# Single replacements in a minibinder against a TIGR03067 domain-containing protein

The target is a TIGR03067 domain-containing protein from Alphaproteobacteria.

Target sequence: MERLGRDAPLPEEMQGRWIDVEDPASELIIQGGEVTCFEQSVAYDYKVVNTDDGALTVSLKIDDQAKEDTFQRSNITELVITPDGDFHAYNVRFASQFERAESQPNGG

Starting binder sequence: SRLKMIVAIVPLMAALKRRIRDSTAGDSEAEIEREARERVARFKREWAGVGYEHLMRVVEGNLRFVLEDLRRVFRERRAAQ

This is the structural model for those sequences.
């Protein structure tokens, strides 16, 4: 488990443009440390990277606990690449699988 | 394992969202809500155990927002009649 600052990039495996497999209008863009979902940048303070169970997990965190409920309702809070290579992102409001834009491949 | 629960949440929520998206004005809003609540209740029973509390909050929150969307969709349909 590794704590990284806001400006540190998310893992290379997550970088790029992603589309919700069930909703082509829902776009997730990851560029360096910036995460854009629903056309809005996620306002987070730091991230935690975890590799348990062969999955790559990034948890987006804020310092101000008084705002935690609003944060989780308004933003993705966890992003997971499974050992099979599937990309999931979720919060208390939604849980979706994403595919890279333009190719939407299943498999390697 | 906890990873298996994480990957099971997405298909559950996708199915609930598709049920709403595929519904029509002729469908019963109350029946769709009952179906959604029952599927989530079954999911929660199947996944009861160690390390599930955070993921249970995700499932419960997602159900709440899916049901809010259901109500909005049917309200809009009634307003369009």
């Amino acid at each position: 488990m590794e704590r990284l600052g806001r400006d540190a990039p998310l893992p290379e495996e997550m970088q790029g443009r992603w589309i919700d497999v069930e909703d082509p209008a829902s776009e997730l863009i990851i560029q360096g440390g910036e995460v854009t979902c629903f056309e809005q940048s996620v306002a987070y303070d730091y991230k935690v990277v975890n590799t348990d169970d062969g999955a790559l997990t990034v948890s987006l965190k804020i310092d101000d606990q008084a705002k935690e409920d609003t944060f989780q309702r308004s933003n993705i809070t966890e992003l997971v690449i499974t050992p099979d290579g599937d990309f999931h992102a979720y919060n208390v409001r939604f849980a979706s699988q994403f595919e890279r834009a333009e190719s939407q491949p299943n498999g390697g | 394992s906890r990873l298996k629960m994480i990957v099971a949440i997405v298909p559950l929520m996708a199915a609930l969202k598709r049920r709403i998206r595929d519904s029509t004005a002729g469908d019963s809003e109350a029946e769709i809500e009952r179906e959604a609540r029952e599927r989530v209740a079954r999911f929660k029973r199947e996944w009861a155990g160690v390390g599930y509390e955070h993921l249970m909050r995700v499932v419960e929150g997602n159900l709440r927002f899916v049901l809010e969307d259901l109500r909005r969709v049917f309200r809009e349909r009634r307003a369009a009649q």

All structures and effects on binding are computed rather than measured, and reflect how a structure prediction model judges each interface.

## 1. L55M

Leu55, in helix 3 of the binder, rests against target Tyr90. Its replacement with methionine is expected to reduce affinity relative to the starting design, which is retained. The mutant cannot be placed reliably on the target, but branched leucine may fit the aromatic ring better than a more flexible chain.

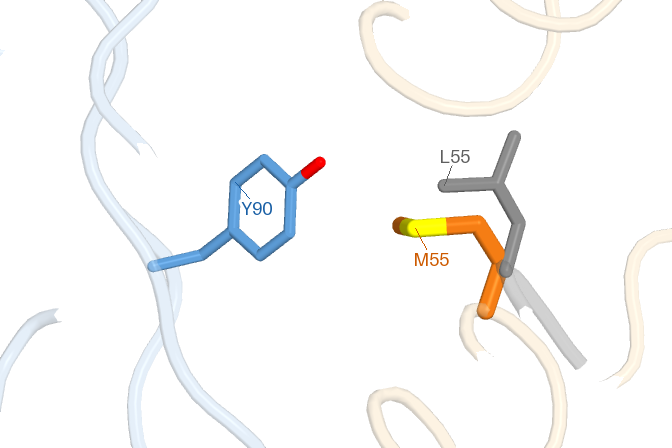
L55M with target Tyr90, showing the old side chain in gray, the new one in orange and the target residue in blue. Only one of the repeated predictions is pictured each time, with dashes for its possible hydrogen bonds; only those that persist from model to model count as bonds in the text.

## 2. V58S

Serine replaces Val58, a helix 3 residue that contacts target Tyr90 and Asn91. This is predicted to impair binding severely, and valine stays. No dependable binding mode emerges, possibly because a small polar side chain cannot supply the nonpolar surface that valine offers the tyrosine.

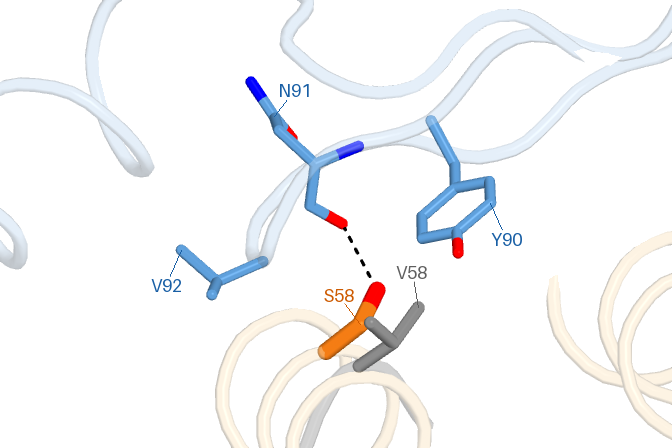
V58S with target Tyr90, Asn91 and Val92.

## 3. R39L

Arg39, in binder helix 2, makes no consistent contact with the target. With leucine here, the modelled interface is essentially unchanged, and the replacement is not kept. Leu39 does not engage the target either, which probably explains why losing the charge matters so little.

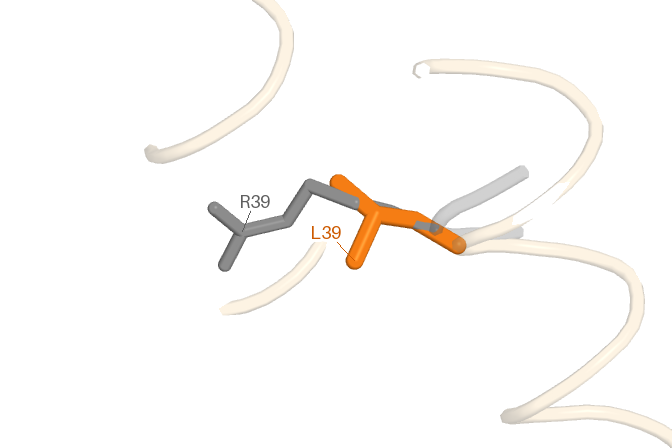
R39L, with no target residue near enough to be shown.

## 4. F65S

Phe65 in helix 3 lies against target Arg93 and is changed to serine. The mutant is expected to be a much stronger binder and becomes the best design so far. Ser65 still touches Arg93 and also forms a hydrogen bond to its backbone. Elsewhere, binder Asn62 gains contact with target Arg93, and binder Val7 with target His88. Exchanging a bulky ring for a small hydroxyl group may let the helix settle closer to the target's main chain.

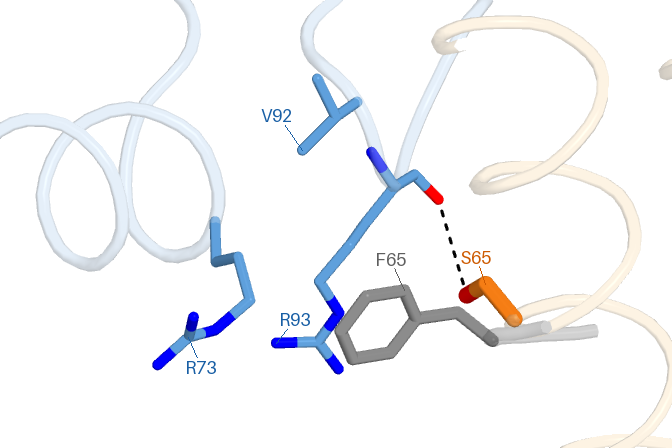
F65S with target Arg73, Val92 and Arg93.

## 5. R18Q

In helix 1, binder Arg18 forms a salt bridge with target Glu22. When glutamine takes its place, the modelled interface deteriorates sharply compared with the F65S design, so arginine is retained. Gln18 finds no lasting partner, and binder Val7 loses a contact with target Thr82. The shorter, neutral amide is probably a poor substitute for a positive charge beside the glutamate.

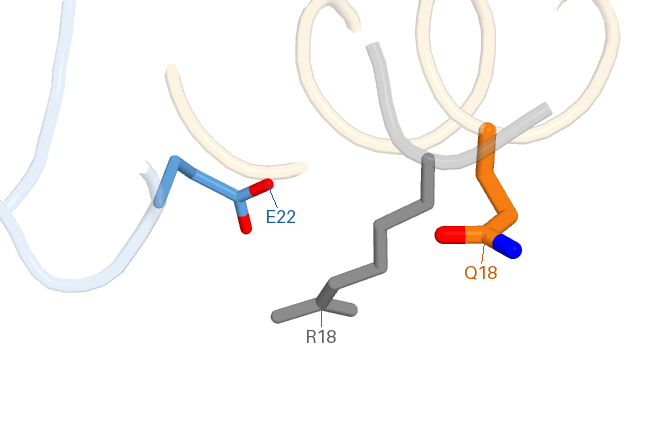
R18Q with target Glu22.

## 6. A14K

Binder Ala14, a helical turn from Arg18, also touches target Glu22. Lysine at this position is expected to reduce affinity greatly and is not adopted. The model yields no reliable arrangement of the complex. Although lysine complements glutamate in charge, this site may have room only for a small side chain.

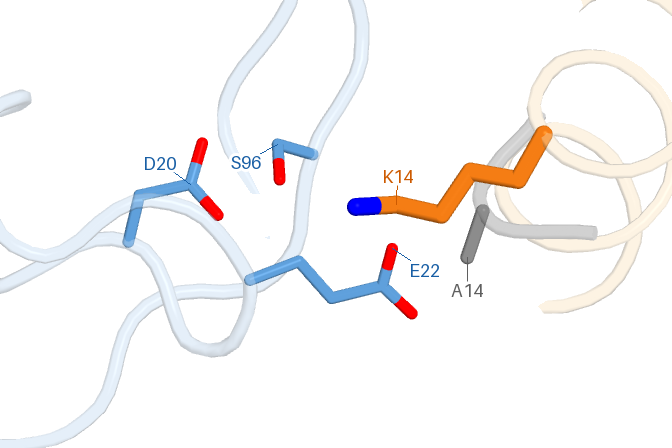
A14K with target Asp20, Glu22 and Ser96.

## 7. A15E

Glutamate replaces Ala15, a helix 1 residue without a persistent target contact. The replacement is predicted to improve binding and joins F65S in the best design so far. Glu15 has no regular partner on the target either, and binder Leu55 loses its contact with target Tyr90, so the contacts do not explain the gain. One possibility is that Glu15 steadies its own helix by pairing with binder Arg18 or Arg19.

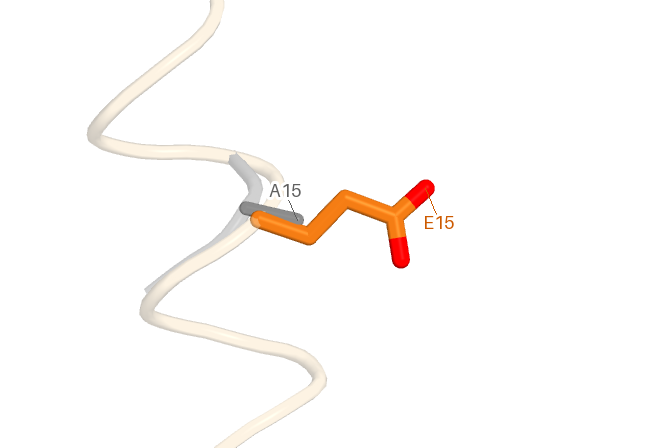
A15E, with no target residue close enough to appear.

## 8. V10E

Val10 of helix 1 sits among target His88, Ala95, Ser96 and Gln97. The glutamate mutant is expected to be a far weaker binder than the best design so far and is set aside. Its position on the target is uncertain. A likely cause is the cost of removing water from a carboxylate in a site that suits a compact nonpolar group.

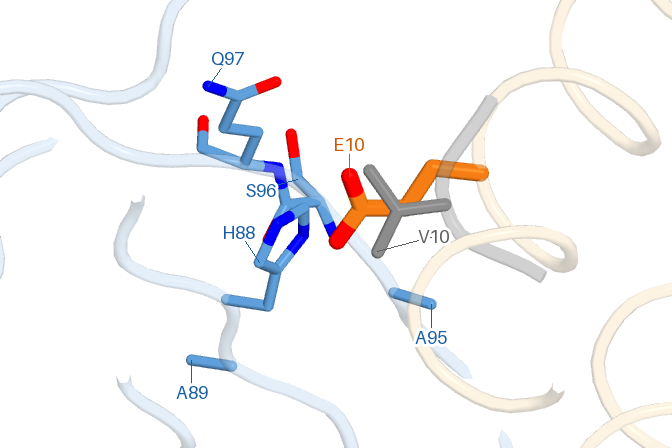
V10E with target His88, Ala89, Ala95, Ser96 and Gln97.

## 9. R57Y

Arg57 in helix 3 only grazes target Val92. Replacing it with tyrosine leaves predicted affinity about the same, and arginine stays. Tyr57 rests against Val92 and forms a hydrogen bond with target Arg73, while binder Arg64 now lies close to that same positively charged residue. Repulsion between these arginines may offset the new contacts.

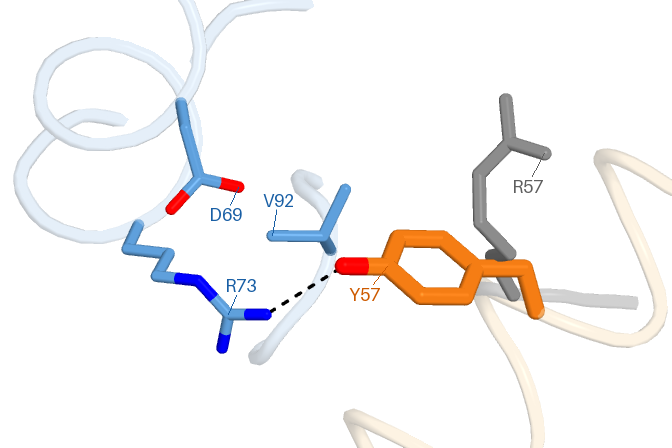
R57Y with target Asp69, Arg73 and Val92.

## 10. G61W

Tryptophan replaces Gly61 of helix 3, which makes only marginal contact with target Val92 and Arg93. The modelled interface deteriorates greatly, and glycine is kept. The mutant has no well-defined placement on the target. Glycine's light contact may reflect a close approach of the helix, with too little space for an indole ring.

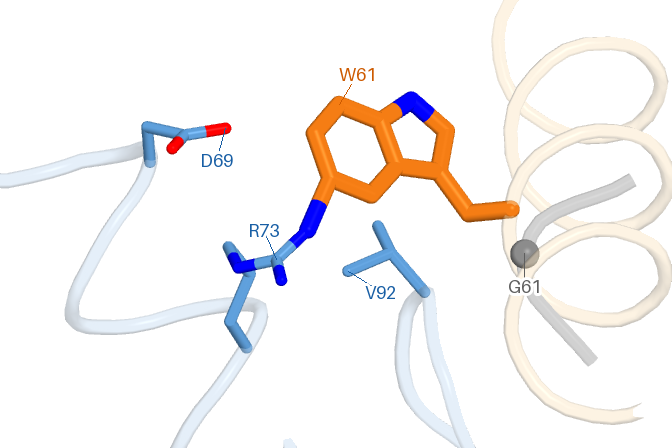
G61W with target Asp69, Arg73 and Val92.

## 11. L3W

Near the start of helix 1, Leu3 contacts target Asp53, Ala55 and Pro83. Tryptophan here is predicted to impair binding and is not carried forward.

Trp3 keeps those partners, reaches target Asp52 and Thr82, and adds hydrogen bonds involving backbone atoms with Asp52 and Asp53. New hydrogen bonds also link binder Ser1 to target Asp53 and binder Asn62 to the backbone of target Val92. Further along helix 1, however, Val7 parts from target Thr82, Lys17 loses its hydrogen bond to the backbone of target Ala95, and Arg18 no longer packs against target Glu22. The large ring may shift the helix, gaining local contacts at the expense of more distant ones.

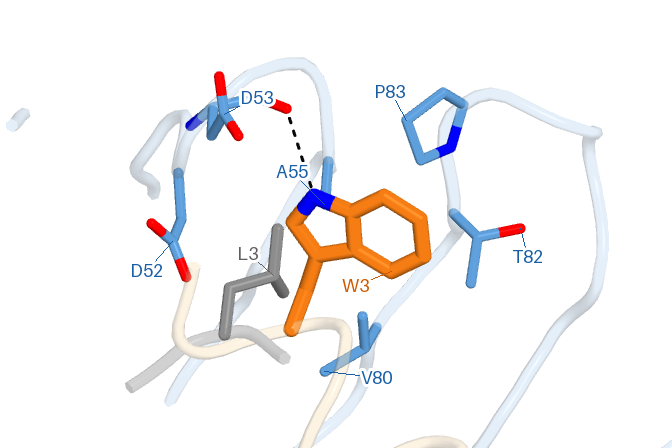
L3W with target Asp52, Asp53, Ala55, Val80, Thr82 and Pro83.

## 12. S65R

Binder Ser65, which is hydrogen-bonded to the backbone of target Arg93, is changed to arginine. A large drop in affinity is expected, so serine remains. Arg65 touches Arg93, but the hydrogen bond is gone and like charges are brought together. Binder Leu55 regains target Tyr90, while binder Val7 and Arg18 lose packing against target Thr82 and Glu22, respectively. Since phenylalanine also fares much worse than serine, bulk and the missing hydrogen bond probably matter alongside repulsion.

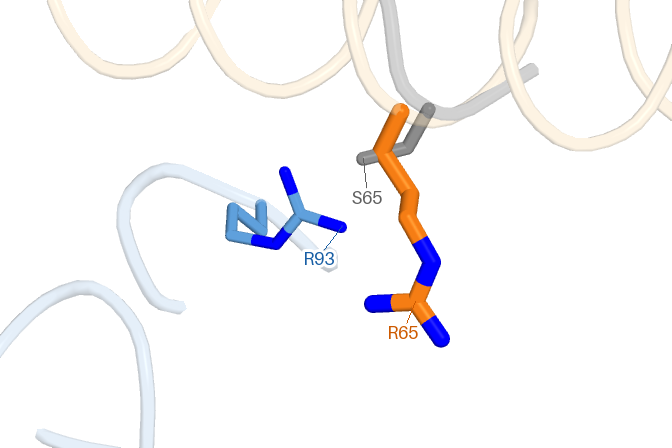
S65R with target Arg93.

## 13. R21N

Asparagine replaces Arg21 of helix 1, a salt-bridge partner of target Glu22. This mutant is expected to be a much weaker binder and is discarded. Asn21 makes no stable contact with the target. Binder Val7 and Arg18 lose their packing against target Thr82 and Glu22, and binder Lys17 loses its hydrogen bond to target Ala95. These losses suggest that the long, charged arginine helps hold much of helix 1 in place.

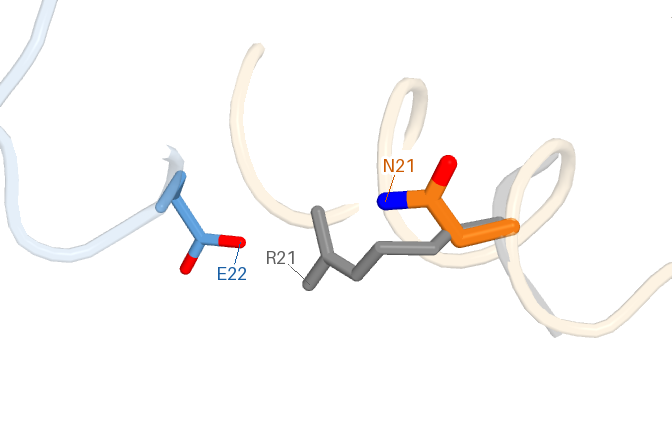
R21N with target Glu22.

## 14. V58A

In the best design so far, binder Val58 lies against target Tyr90 and Val92. Shortening it to alanine is predicted to impair binding strongly, and valine is again retained. The model does not settle on a trustworthy complex. Because nonpolar alanine and polar serine both fare poorly, the loss of valine's branched bulk is a likelier explanation than polarity alone.

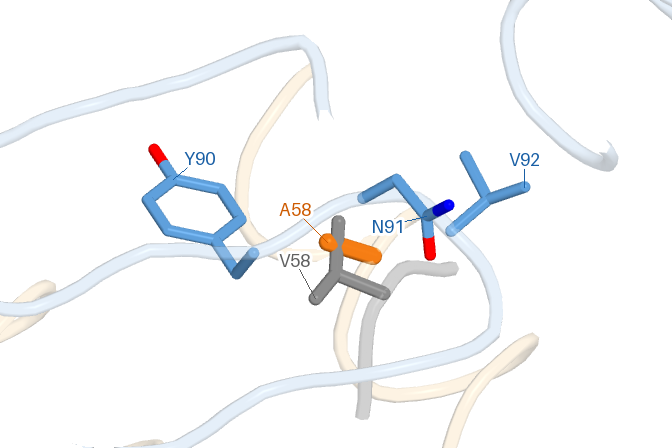
V58A with target Tyr90, Asn91 and Val92.

## 15. P11D

Pro11 lies within binder helix 1 and has no sustained contact with the target. With aspartate in its place, the modelled interface improves, and P11D joins A15E and F65S in the best design so far. Asp11 itself does not engage the target. Binder Leu55 regains contact with target Tyr90 and binder Asn62 gains a hydrogen bond to the backbone of target Val92, although binder Val7 loses target Thr82. The benefit is probably indirect: proline lacks the amide hydrogen needed for regular helical bonding, and removing it may relax the helix next to Val10.

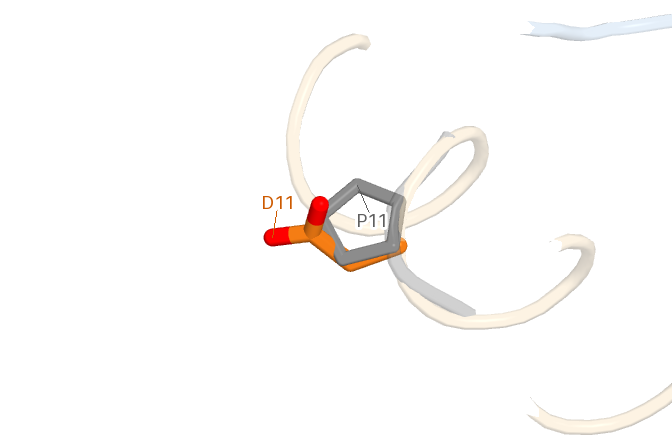
P11D, with no target residue near enough to be drawn.

## 16. Y52F

Tyr52, in a binder loop, has no regular target partner and is replaced by phenylalanine. Predicted binding is practically unaffected, so the best design so far stands. Phe52 likewise makes no consistent contact, suggesting that the hydroxyl group contributes little to the interface.

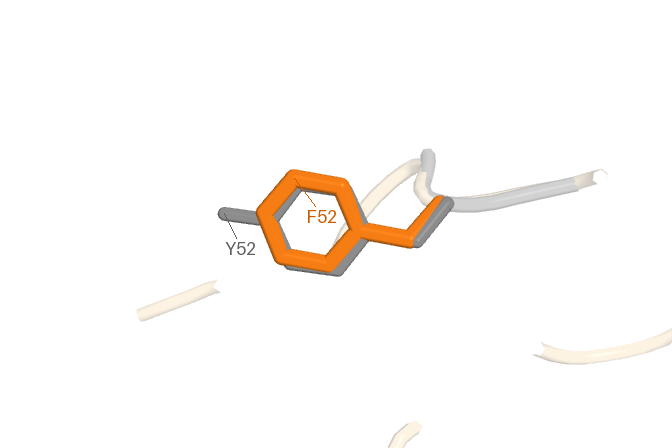
Y52F, with no target residue close enough to be shown.

## The final design and what the predictions favor

The best design overall carries P11D, A15E and F65S. Its interface is modelled with confidence, and it is expected to be a much stronger binder than the starting design.

Final binder sequence: SRLKMIVAIVDLMAELKRRIRDSTAGDSEAEIEREARERVARFKREWAGVGYEHLMRVVEGNLRSVLEDLRRVFRERRAAQ

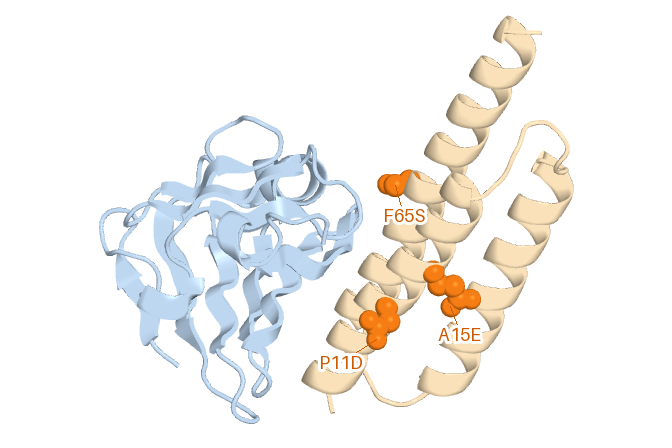
The final complex, with the target in pale blue, the binder in pale orange and the side chains introduced by P11D, A15E and F65S as orange spheres.

Along binder helix 1, the predictions favor moderately sized nonpolar side chains: Leu3 against target Asp53, Ala55 and Pro83, and Val10 against target His88 and Ala95 to Gln97. Target Glu22 is best met by long, positive side chains at binder positions 18 and 21, with a small alanine at position 14.

Along helix 3, they favor branched Leu55 and Val58 against target Tyr90, glycine over tryptophan at position 61, and a small serine at position 65 that can bond to the backbone of target Arg93. Binder Asn62 forms hydrogen bonds with the target backbone at Asn91, Val92, Phe94 and Ala95, while binder Ile6, Lys17 and Glu68 engage target Tyr90, Ala95 and Arg93, respectively. No mutant tests these binder positions.

Outside the direct contacts, the predictions favor aspartate over proline at binder position 11 and glutamate over alanine at position 15, perhaps for the shape and stability of the helix. They argue against adding bulk at positions 3, 14, 61 and 65, placing a negative charge at position 10, shrinking Val58, or neutralizing either arginine that pairs with target Glu22.